# Sixteen Questions at One Interface: A Nanobody on a Streptomyces DUF7683 Domain

The surface that the binder covers is a mixed one. Greasy side chains and a helix rich in small residues sit beside a strand edge and a loop that carry several acidic groups. A partner therefore has to offer oily contact in some places and polar or positively charged groups in others.

The target is a DUF7683 domain-containing protein from Streptomyces, and the chain shown may be one domain of it. The binder is a nanobody, a single antibody domain that reaches its target mainly through three loops, CDR1, CDR2 and CDR3. The structures and outcomes here are all computed; nobody has measured binding to back them up.

Target: MSCLITSYRIDSDFPDGETDVSDLDVRVLADLIGVPTDRLVDVYRLEERHTAVLGPLTGIEFDLGTREYFLEAVAD

Starting binder: QVQLQESGGGLVQAGGSLRLSCAASGSLSSINAMGWYRQAPGKLRELVAAINNKGNTYYADSVKGRFTISRDNAKNTVYLQMNSLKAEDTAVYYCNALQIVPGKLYQYWGQGTQVTVSS

The two are predicted to dock like this:
Amino acid sequence: MSCLITSYRIDSDFPDGETDVSDLDVRVLADLIGVPTDRLVDVYRLEERHTAVLGPLTGIEFDLGTREYFLEAVAD
Amino acid sequence: QVQLQESGGGLVQAGGSLRLSCAASGSLSSINAMGWYRQAPGKLRELVAAINNKGNTYYADSVKGRFTISRDNAKNTVYLQMNSLKAEDTAVYYCNALQIVPGKLYQYWGQGTQVTVSS
């Protein structure tokens, strides 16, 4: 399982940051998204309810006022 | 490399309190968050609480109102104050730390400390 968090400035089609988060417990990510672990295989837009967990858990600074964030999950 | 050492586990009666500590050593300049997981026999490891460098916290629903995570950044130590303990809290508690370098997040684990809550 490989997981990436990508960020985009609002109104930009180009990413301005990527963090490989594959070391995180996939079960934590799947529960956060609301899918079974074997279904975590897509691109998910991160909303405030997600970043409220991921910010404390990871220390990633989320700024939803200026950026959009996506969890990009690929099955092995 | 980051090394984590837990302490403070033990046997306590239901309704009692324990305080766990986790001290980090090694390459500390980029540790962004620390937290606690637990694993009971025959169960999967679960996230209990986390705190980041800005002091933002997360708690699992099963421990909200009973457990408090805190961090002493000068000592690179995280604490878990566990009050109103229940038999269901019996588990090995693992400290973890998250280090972000450009492009990648790394996770480090301690060896675990046993918490046993007796009735």

Residues are numbered sequentially along each chain shown, not by an antibody scheme.

In the starting model, CDR3 runs along the target's acidic stretch. Binder Gly103 and Leu105 pair backbone to backbone with target Asp20, binder Lys104 forms a salt bridge with the same residue, and binder Gln107 hydrogen-bonds to target Asp23. CDR2 covers target Val53, Gly55, Pro56 and Leu57, with binder Lys54 reaching target Glu61. Binder Ala33, in CDR1, rests on target Thr58.

Each candidate below is compared with the reference, meaning the best design so far. Try to answer each question before reading on.

## Asn56Asp

Would the Asn56Asp candidate bind the target better or worse than the reference, here the starting design?

Result: Better than the reference, by prediction, so Asp56 is carried forward. This CDR2 position lies at the rim, where Asn56 only grazes target Pro56, and Asp56 does no more. Meanwhile binder Lys54 loses its salt bridge with target Glu61. The replacement swaps a neutral side chain for a negative one of similar size, but the contacts do not explain the gain.

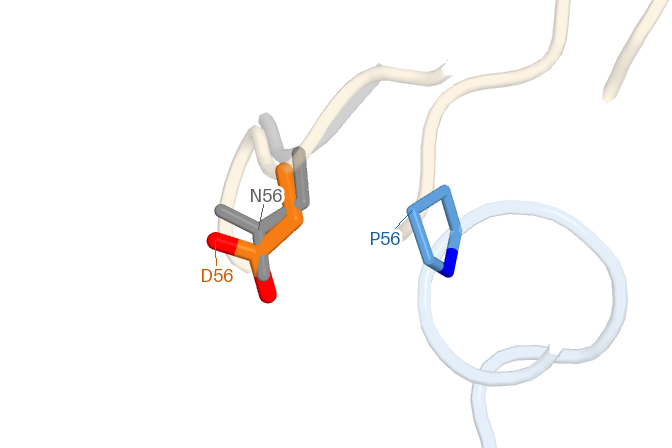
Close-up of Asn56Asp near target Pro56, with the old side chain in gray, the new one in orange and the target in blue. These views use one predicted model apiece and draw its polar contacts as dashes; some don't hold up in repeat predictions, and the text doesn't count them.

## Ile51Trp

Is the Ile51Trp candidate predicted to strengthen or weaken binding to the target?

Result: Predicted to weaken it, by a large margin; the reference stands. Ile51, in CDR2, has only slight contact with target Pro56, and so does Trp51. Around it, binder Asn52 gains contact with target Gly59, Asp56 with Pro56 and Leu98 with Leu24, while binder Ala50 loses Pro56. The added contacts do not rescue the candidate. Tryptophan is much larger than isoleucine, so crowding within CDR2 is a plausible cause.

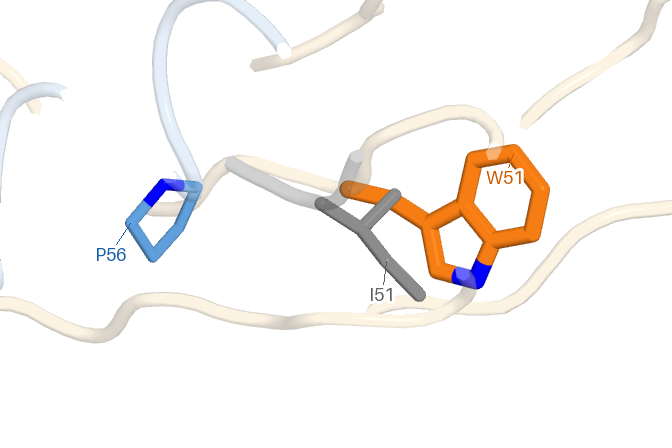
Close-up of Ile51Trp with target Pro56.

## Leu98Gly

Would Leu98Gly likely compromise the hold of the binder on the target?

Result: Unlikely; the hold is predicted to tighten, and Gly98 joins the reference. Leu98, in CDR3, presses against target Thr58, a contact that glycine, with no side chain to offer, gives up. Elsewhere, binder Arg45 gains a salt bridge with target Asp25, Leu47 reaches Val28 and Gln107 reaches Leu24. The side chain of Gln107 lets go of the backbone of target Asp23. Removing bulk may let neighboring residues settle closer, which would make the trade worthwhile.

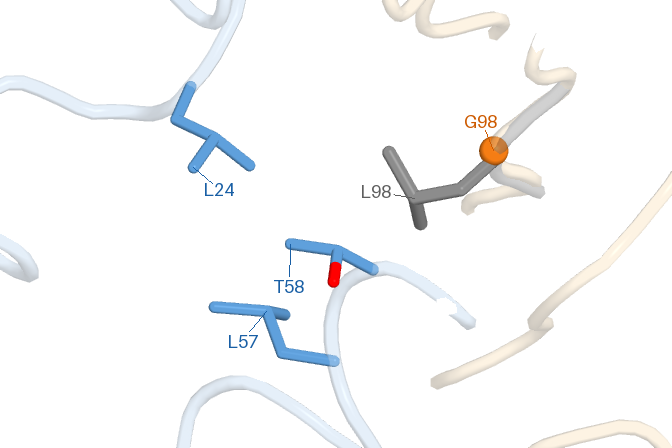
Close-up of Leu98Gly with target Leu24, Leu57 and Thr58.

## Lys104Arg

Would you keep the Lys104Arg candidate or drop it?

Result: Drop it; predicted binding suffers badly. In the reference, Lys104 of CDR3 lies against target Asp20 and forms a salt bridge with it. For the arginine version, the model finds no placement it can trust, so there are no new contacts to compare. Arginine is also positively charged, so charge alone does not account for the drop, and the contacts leave it unexplained.

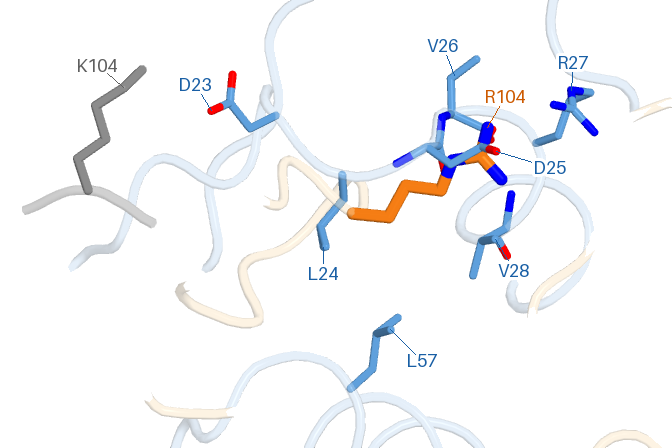
Close-up of Lys104Arg, laid onto the earlier design's pose, with target Asp23, Leu24, Asp25, Val26, Arg27, Val28 and Leu57.

## Tyr106His

In what direction, if any, would Tyr106His move binding to the target?

Result: No direction; predicted binding stays put, and the reference keeps Tyr106. This CDR3 residue has only marginal contact with target Asp23, and His106 touches it just as lightly. Both side chains are aromatic rings with some polar character, which may be why the exchange costs nothing.

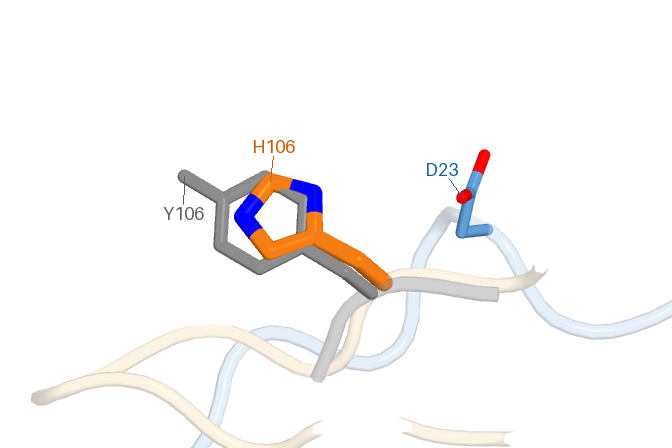
Close-up of Tyr106His with target Asp23.

## Thr57Leu

Would the Thr57Leu candidate bind the target better or worse than the reference?

Result: Far worse than the reference, by prediction, so Thr57 stays. Thr57 sits in CDR2 and just brushes target Pro56. With leucine there, no reliable pose emerges, and any new contacts are unknown. An oily side chain near a proline might sound helpful, but leucine is bulkier than threonine and lacks its hydroxyl group; either difference could matter.

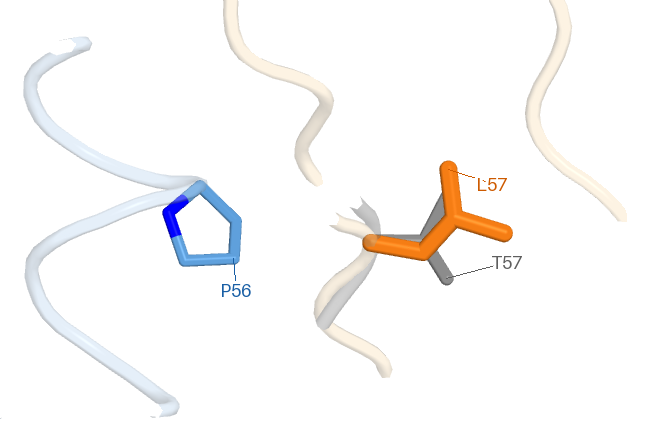
Close-up of Thr57Leu, laid onto the earlier design's pose, with target Pro56.

## Leu105His

Is the Leu105His candidate predicted to strengthen or weaken binding to the target?

Result: Predicted to weaken it, and heavily; Leu105 is retained. This CDR3 residue does two jobs in the reference. Its backbone pairs with that of target Asp20, and its side chain nestles among target Val21, Leu24 and Thr58. The histidine version yields no dependable pose. Histidine is more polar than leucine, so it probably suits this largely greasy spot less well.

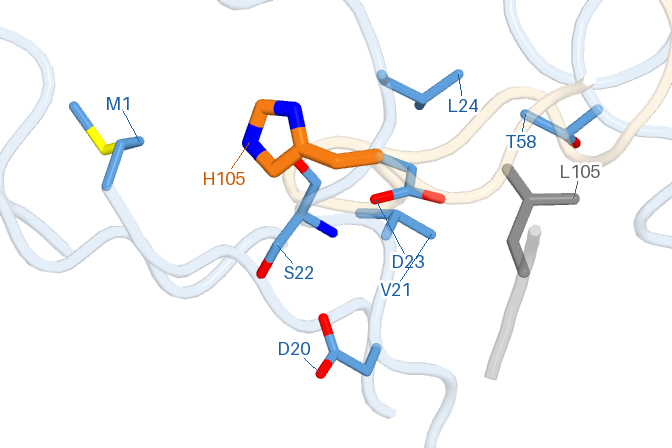
Close-up of Leu105His, laid onto the earlier design's pose, with target Met1, Asp20, Val21, Ser22, Asp23, Leu24 and Thr58.

## Gly103Lys

Would Gly103Lys likely compromise the hold of the binder on the target?

Result: Yes, the prediction is a severe loss, and the reference keeps Gly103. This CDR3 glycine pairs with target Asp20 backbone to backbone. Once lysine replaces it, the model cannot settle on a pose. A positive charge might seem welcome beside acidic residues, yet lysine also brings a long side chain where there was none, and lack of room is a likely reason for the failure.

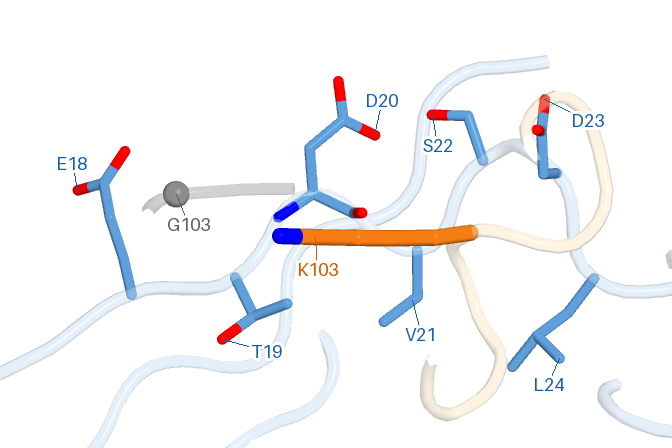
Close-up of Gly103Lys, laid onto the earlier design's pose, with target Glu18, Thr19, Asp20, Val21, Ser22, Asp23 and Leu24.

## Tyr58Lys

Would you keep the Tyr58Lys candidate or drop it?

Result: Drop it; predicted binding falls sharply. In the reference, Tyr58 of CDR2 covers target Val53 and Pro56. With Lys58 the binder adopts a different pose, in which the lysine lies on target Phe14 and its side chain hydrogen-bonds to the backbone of target Pro15. Losing a broad aromatic side chain suited to valine and proline probably weakens the original site.

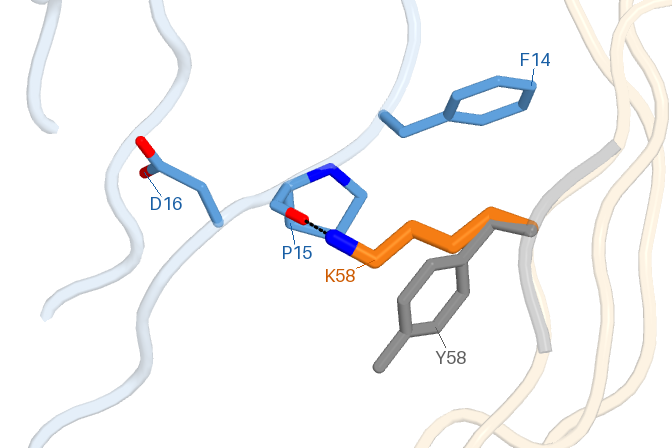
Close-up of Tyr58Lys, with the old binder laid onto the new pose, and target Phe14, Pro15 and Asp16.

## Ala50Val

In what direction, if any, would Ala50Val move binding to the target?

Result: Downward, by prediction, though less drastically than the heaviest losses; Ala50 stays. This CDR2 residue rests on target Pro56 and Leu57, and Val50 keeps both contacts. The damage appears around it: binder Arg45 loses its salt bridge with target Asp25, Asn52 loses its packing on Gly55 and Ile100 moves off Ile60. Valine is slightly larger than alanine, and that extra bulk may be enough to nudge the neighbors away.

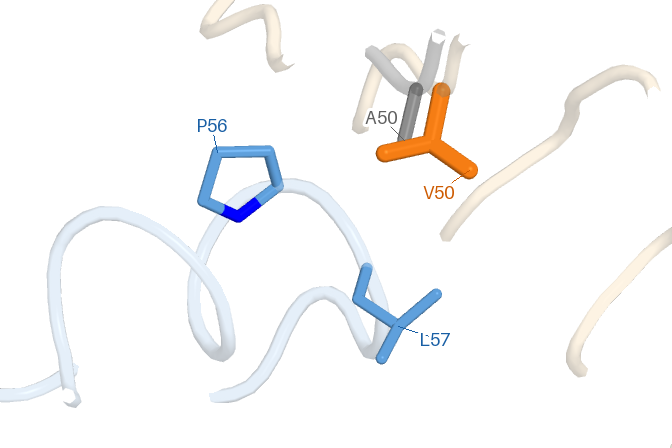
Close-up of Ala50Val with target Pro56 and Leu57.

## Ala33Val

Would the Ala33Val candidate bind the target better or worse than the reference?

Result: Far worse than the reference, by prediction, and Ala33 is kept. Ala33, in CDR1, sits against target Thr58. In the valine version the binder lands in another pose, with Val33 against target Asp13 and Phe14 instead. The likely problem is again size, since valine needs more space than alanine.

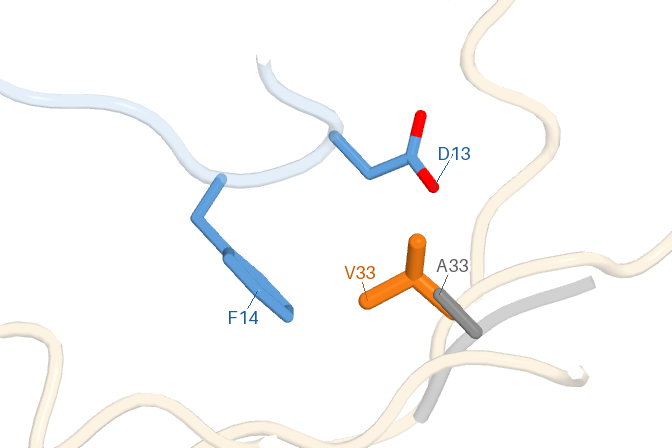
Close-up of Ala33Val, with the old binder laid onto the new pose, and target Asp13 and Phe14.

## Tyr106Gly

Is the Tyr106Gly candidate predicted to strengthen or weaken binding to the target?

Result: Predicted to weaken it greatly, so Tyr106 remains. Tyr106 has just a light touch on target Asp23, while Gly106 has no lasting contact and the whole pose changes. Histidine, also a ring, was tolerated at this CDR3 position. Together the two candidates suggest that a ring here matters more than its slight target contact implies, perhaps by steadying the loop.

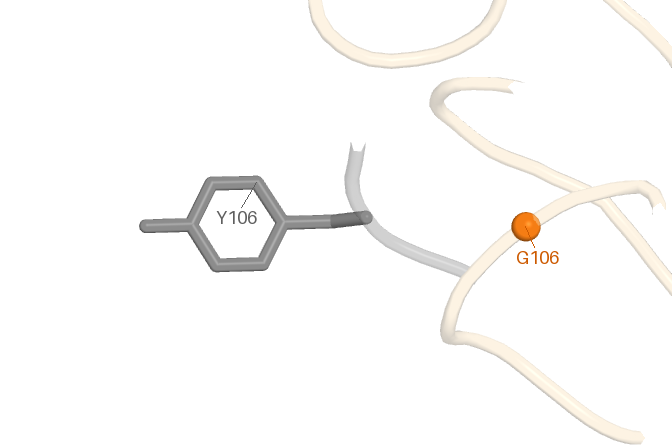
Close-up of Tyr106Gly, with the old binder laid onto the new pose and no target residue close enough to be drawn.

## Thr57Gly

Would Thr57Gly likely compromise the hold of the binder on the target?

Result: Unlikely; the predicted hold stays about the same, and the reference keeps Thr57. Gly57 grazes target Pro56 much as Thr57 does. Glycine has no hydroxyl group either, so the heavy loss with leucine at this CDR2 position more likely reflects added oily bulk than a missing hydroxyl.

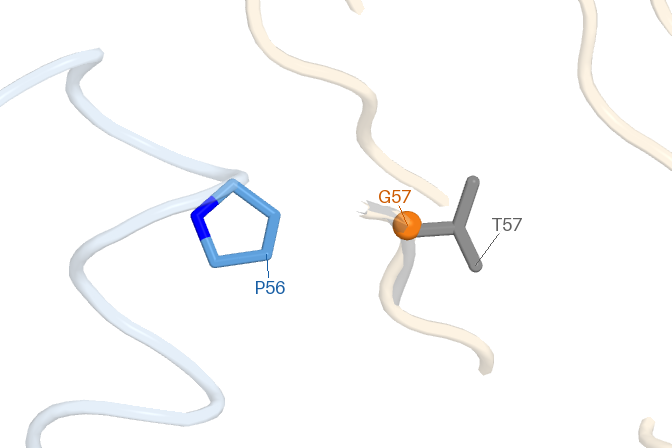
Close-up of Thr57Gly with target Pro56.

## Gln107Glu

Would you keep the Gln107Glu candidate or drop it?

Result: Drop it; binding is predicted to suffer severely. In the reference, the backbone of Gln107 in CDR3 hydrogen-bonds to target Asp23, and the residue also lies against Asp23 and Leu24. The glutamate version gives no pose worth trusting. Glutamate is nearly the same size as glutamine but negatively charged, so repulsion from the acidic Asp23 is a reasonable suspect.

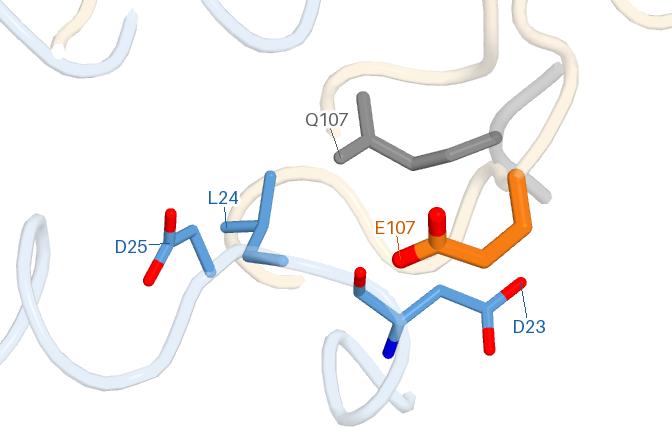
Close-up of Gln107Glu, laid onto the earlier design's pose, with target Asp23, Leu24 and Asp25.

## Pro102Arg

In what direction, if any, would Pro102Arg move binding to the target?

Result: Upward, by prediction, and Arg102 is carried forward. Neither Pro102 nor Arg102, in CDR3, holds any steady contact with the target, and binder Ile100 loses its contact with target Ile60. The contacts therefore do not explain the gain. A positive charge facing a generally acidic stretch may help from a distance, but that is only a possibility.

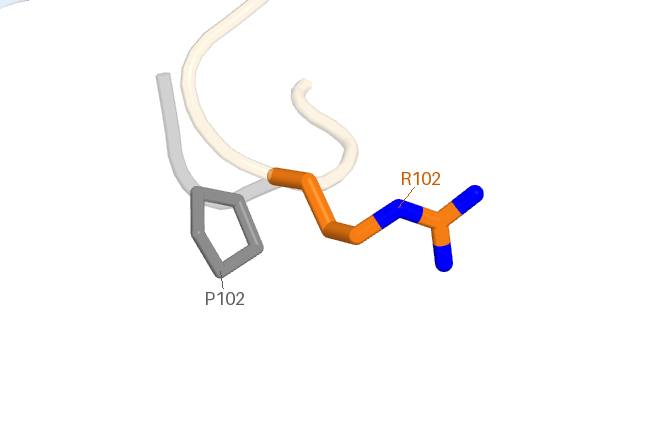
Close-up of Pro102Arg, with no target residue close enough to be drawn.

## Lys104Arg, with Arg102 in place

Would the Lys104Arg candidate bind the target better or worse than the reference, now that the reference carries Arg102?

Result: Neither; predicted binding is about the same, and Lys104 stays. This time Arg104 is placed clearly, lying against target Asp20 and keeping the salt bridge, just as Lys104 does. The shared positive charge fits that result. The same replacement failed badly before Arg102 was present, so its effect seems to depend on the surrounding loop, in a way the contacts do not reveal.

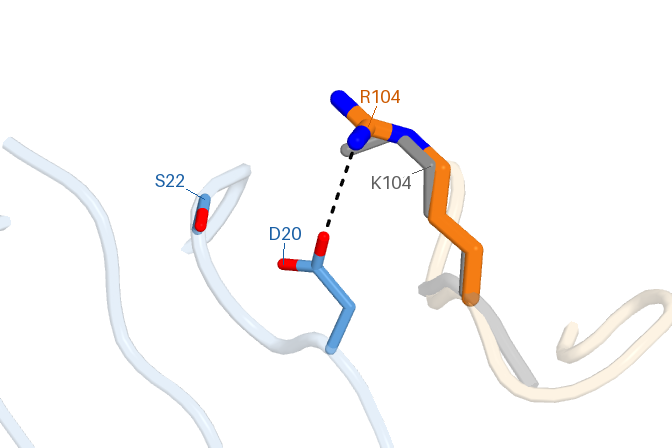
Close-up of Lys104Arg with target Asp20 and Ser22.

## The design that comes out ahead

The overall best is the starting nanobody with Asn56Asp/Leu98Gly/Pro102Arg. It is predicted to bind far better than the start, with a confidently modelled interface.

Final binder: QVQLQESGGGLVQAGGSLRLSCAASGSLSSINAMGWYRQAPGKLRELVAAINNKGDTYYADSVKGRFTISRDNAKNTVYLQMNSLKAEDTAVYYCNAGQIVRGKLYQYWGQGTQVTVSS

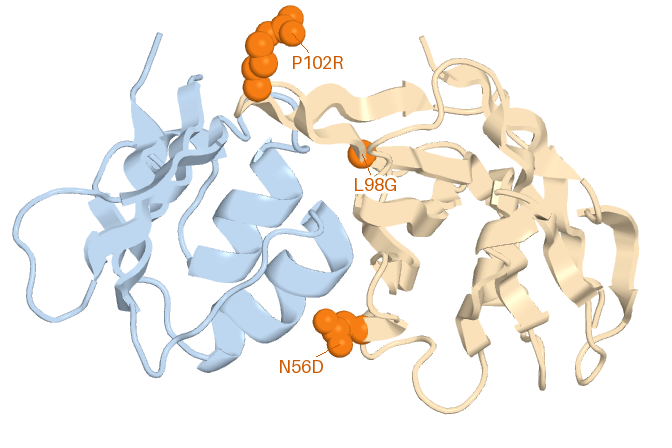
The whole final complex, with the target in pale blue, the binder in pale orange and the side chains that differ from the start as orange spheres.

## What this target wants from a binder

The predictions favor a CDR3 that runs along target Asp20 to Leu24. Position 103 seems to want glycine, and 105 an oily side chain such as leucine among target Val21, Leu24 and Thr58. Position 104 wants a positive charge for target Asp20. Lysine is the safer choice, since arginine matches it only with Arg102 present. At 107, neutral glutamine is favored and negative glutamate is best avoided. At 106, keep a ring: tyrosine and histidine score alike in the predictions, while glycine does not hold up.

Over the target's Val53 to Thr58 helix, the predictions favor small residues at binder positions 33 and 50, where even valine costs binding, and an aromatic tyrosine at 58. Position 57 accepts threonine or glycine but not leucine, and tryptophan at 51 is a poor choice.

The three favorable replacements teach a humbler lesson. Gly98 gives up a contact of its own while others form around it, and Asp56 and Arg102 help without any clear new contact. Positions at the edge of an interface are worth testing, even when a contact list offers no reason to expect a change.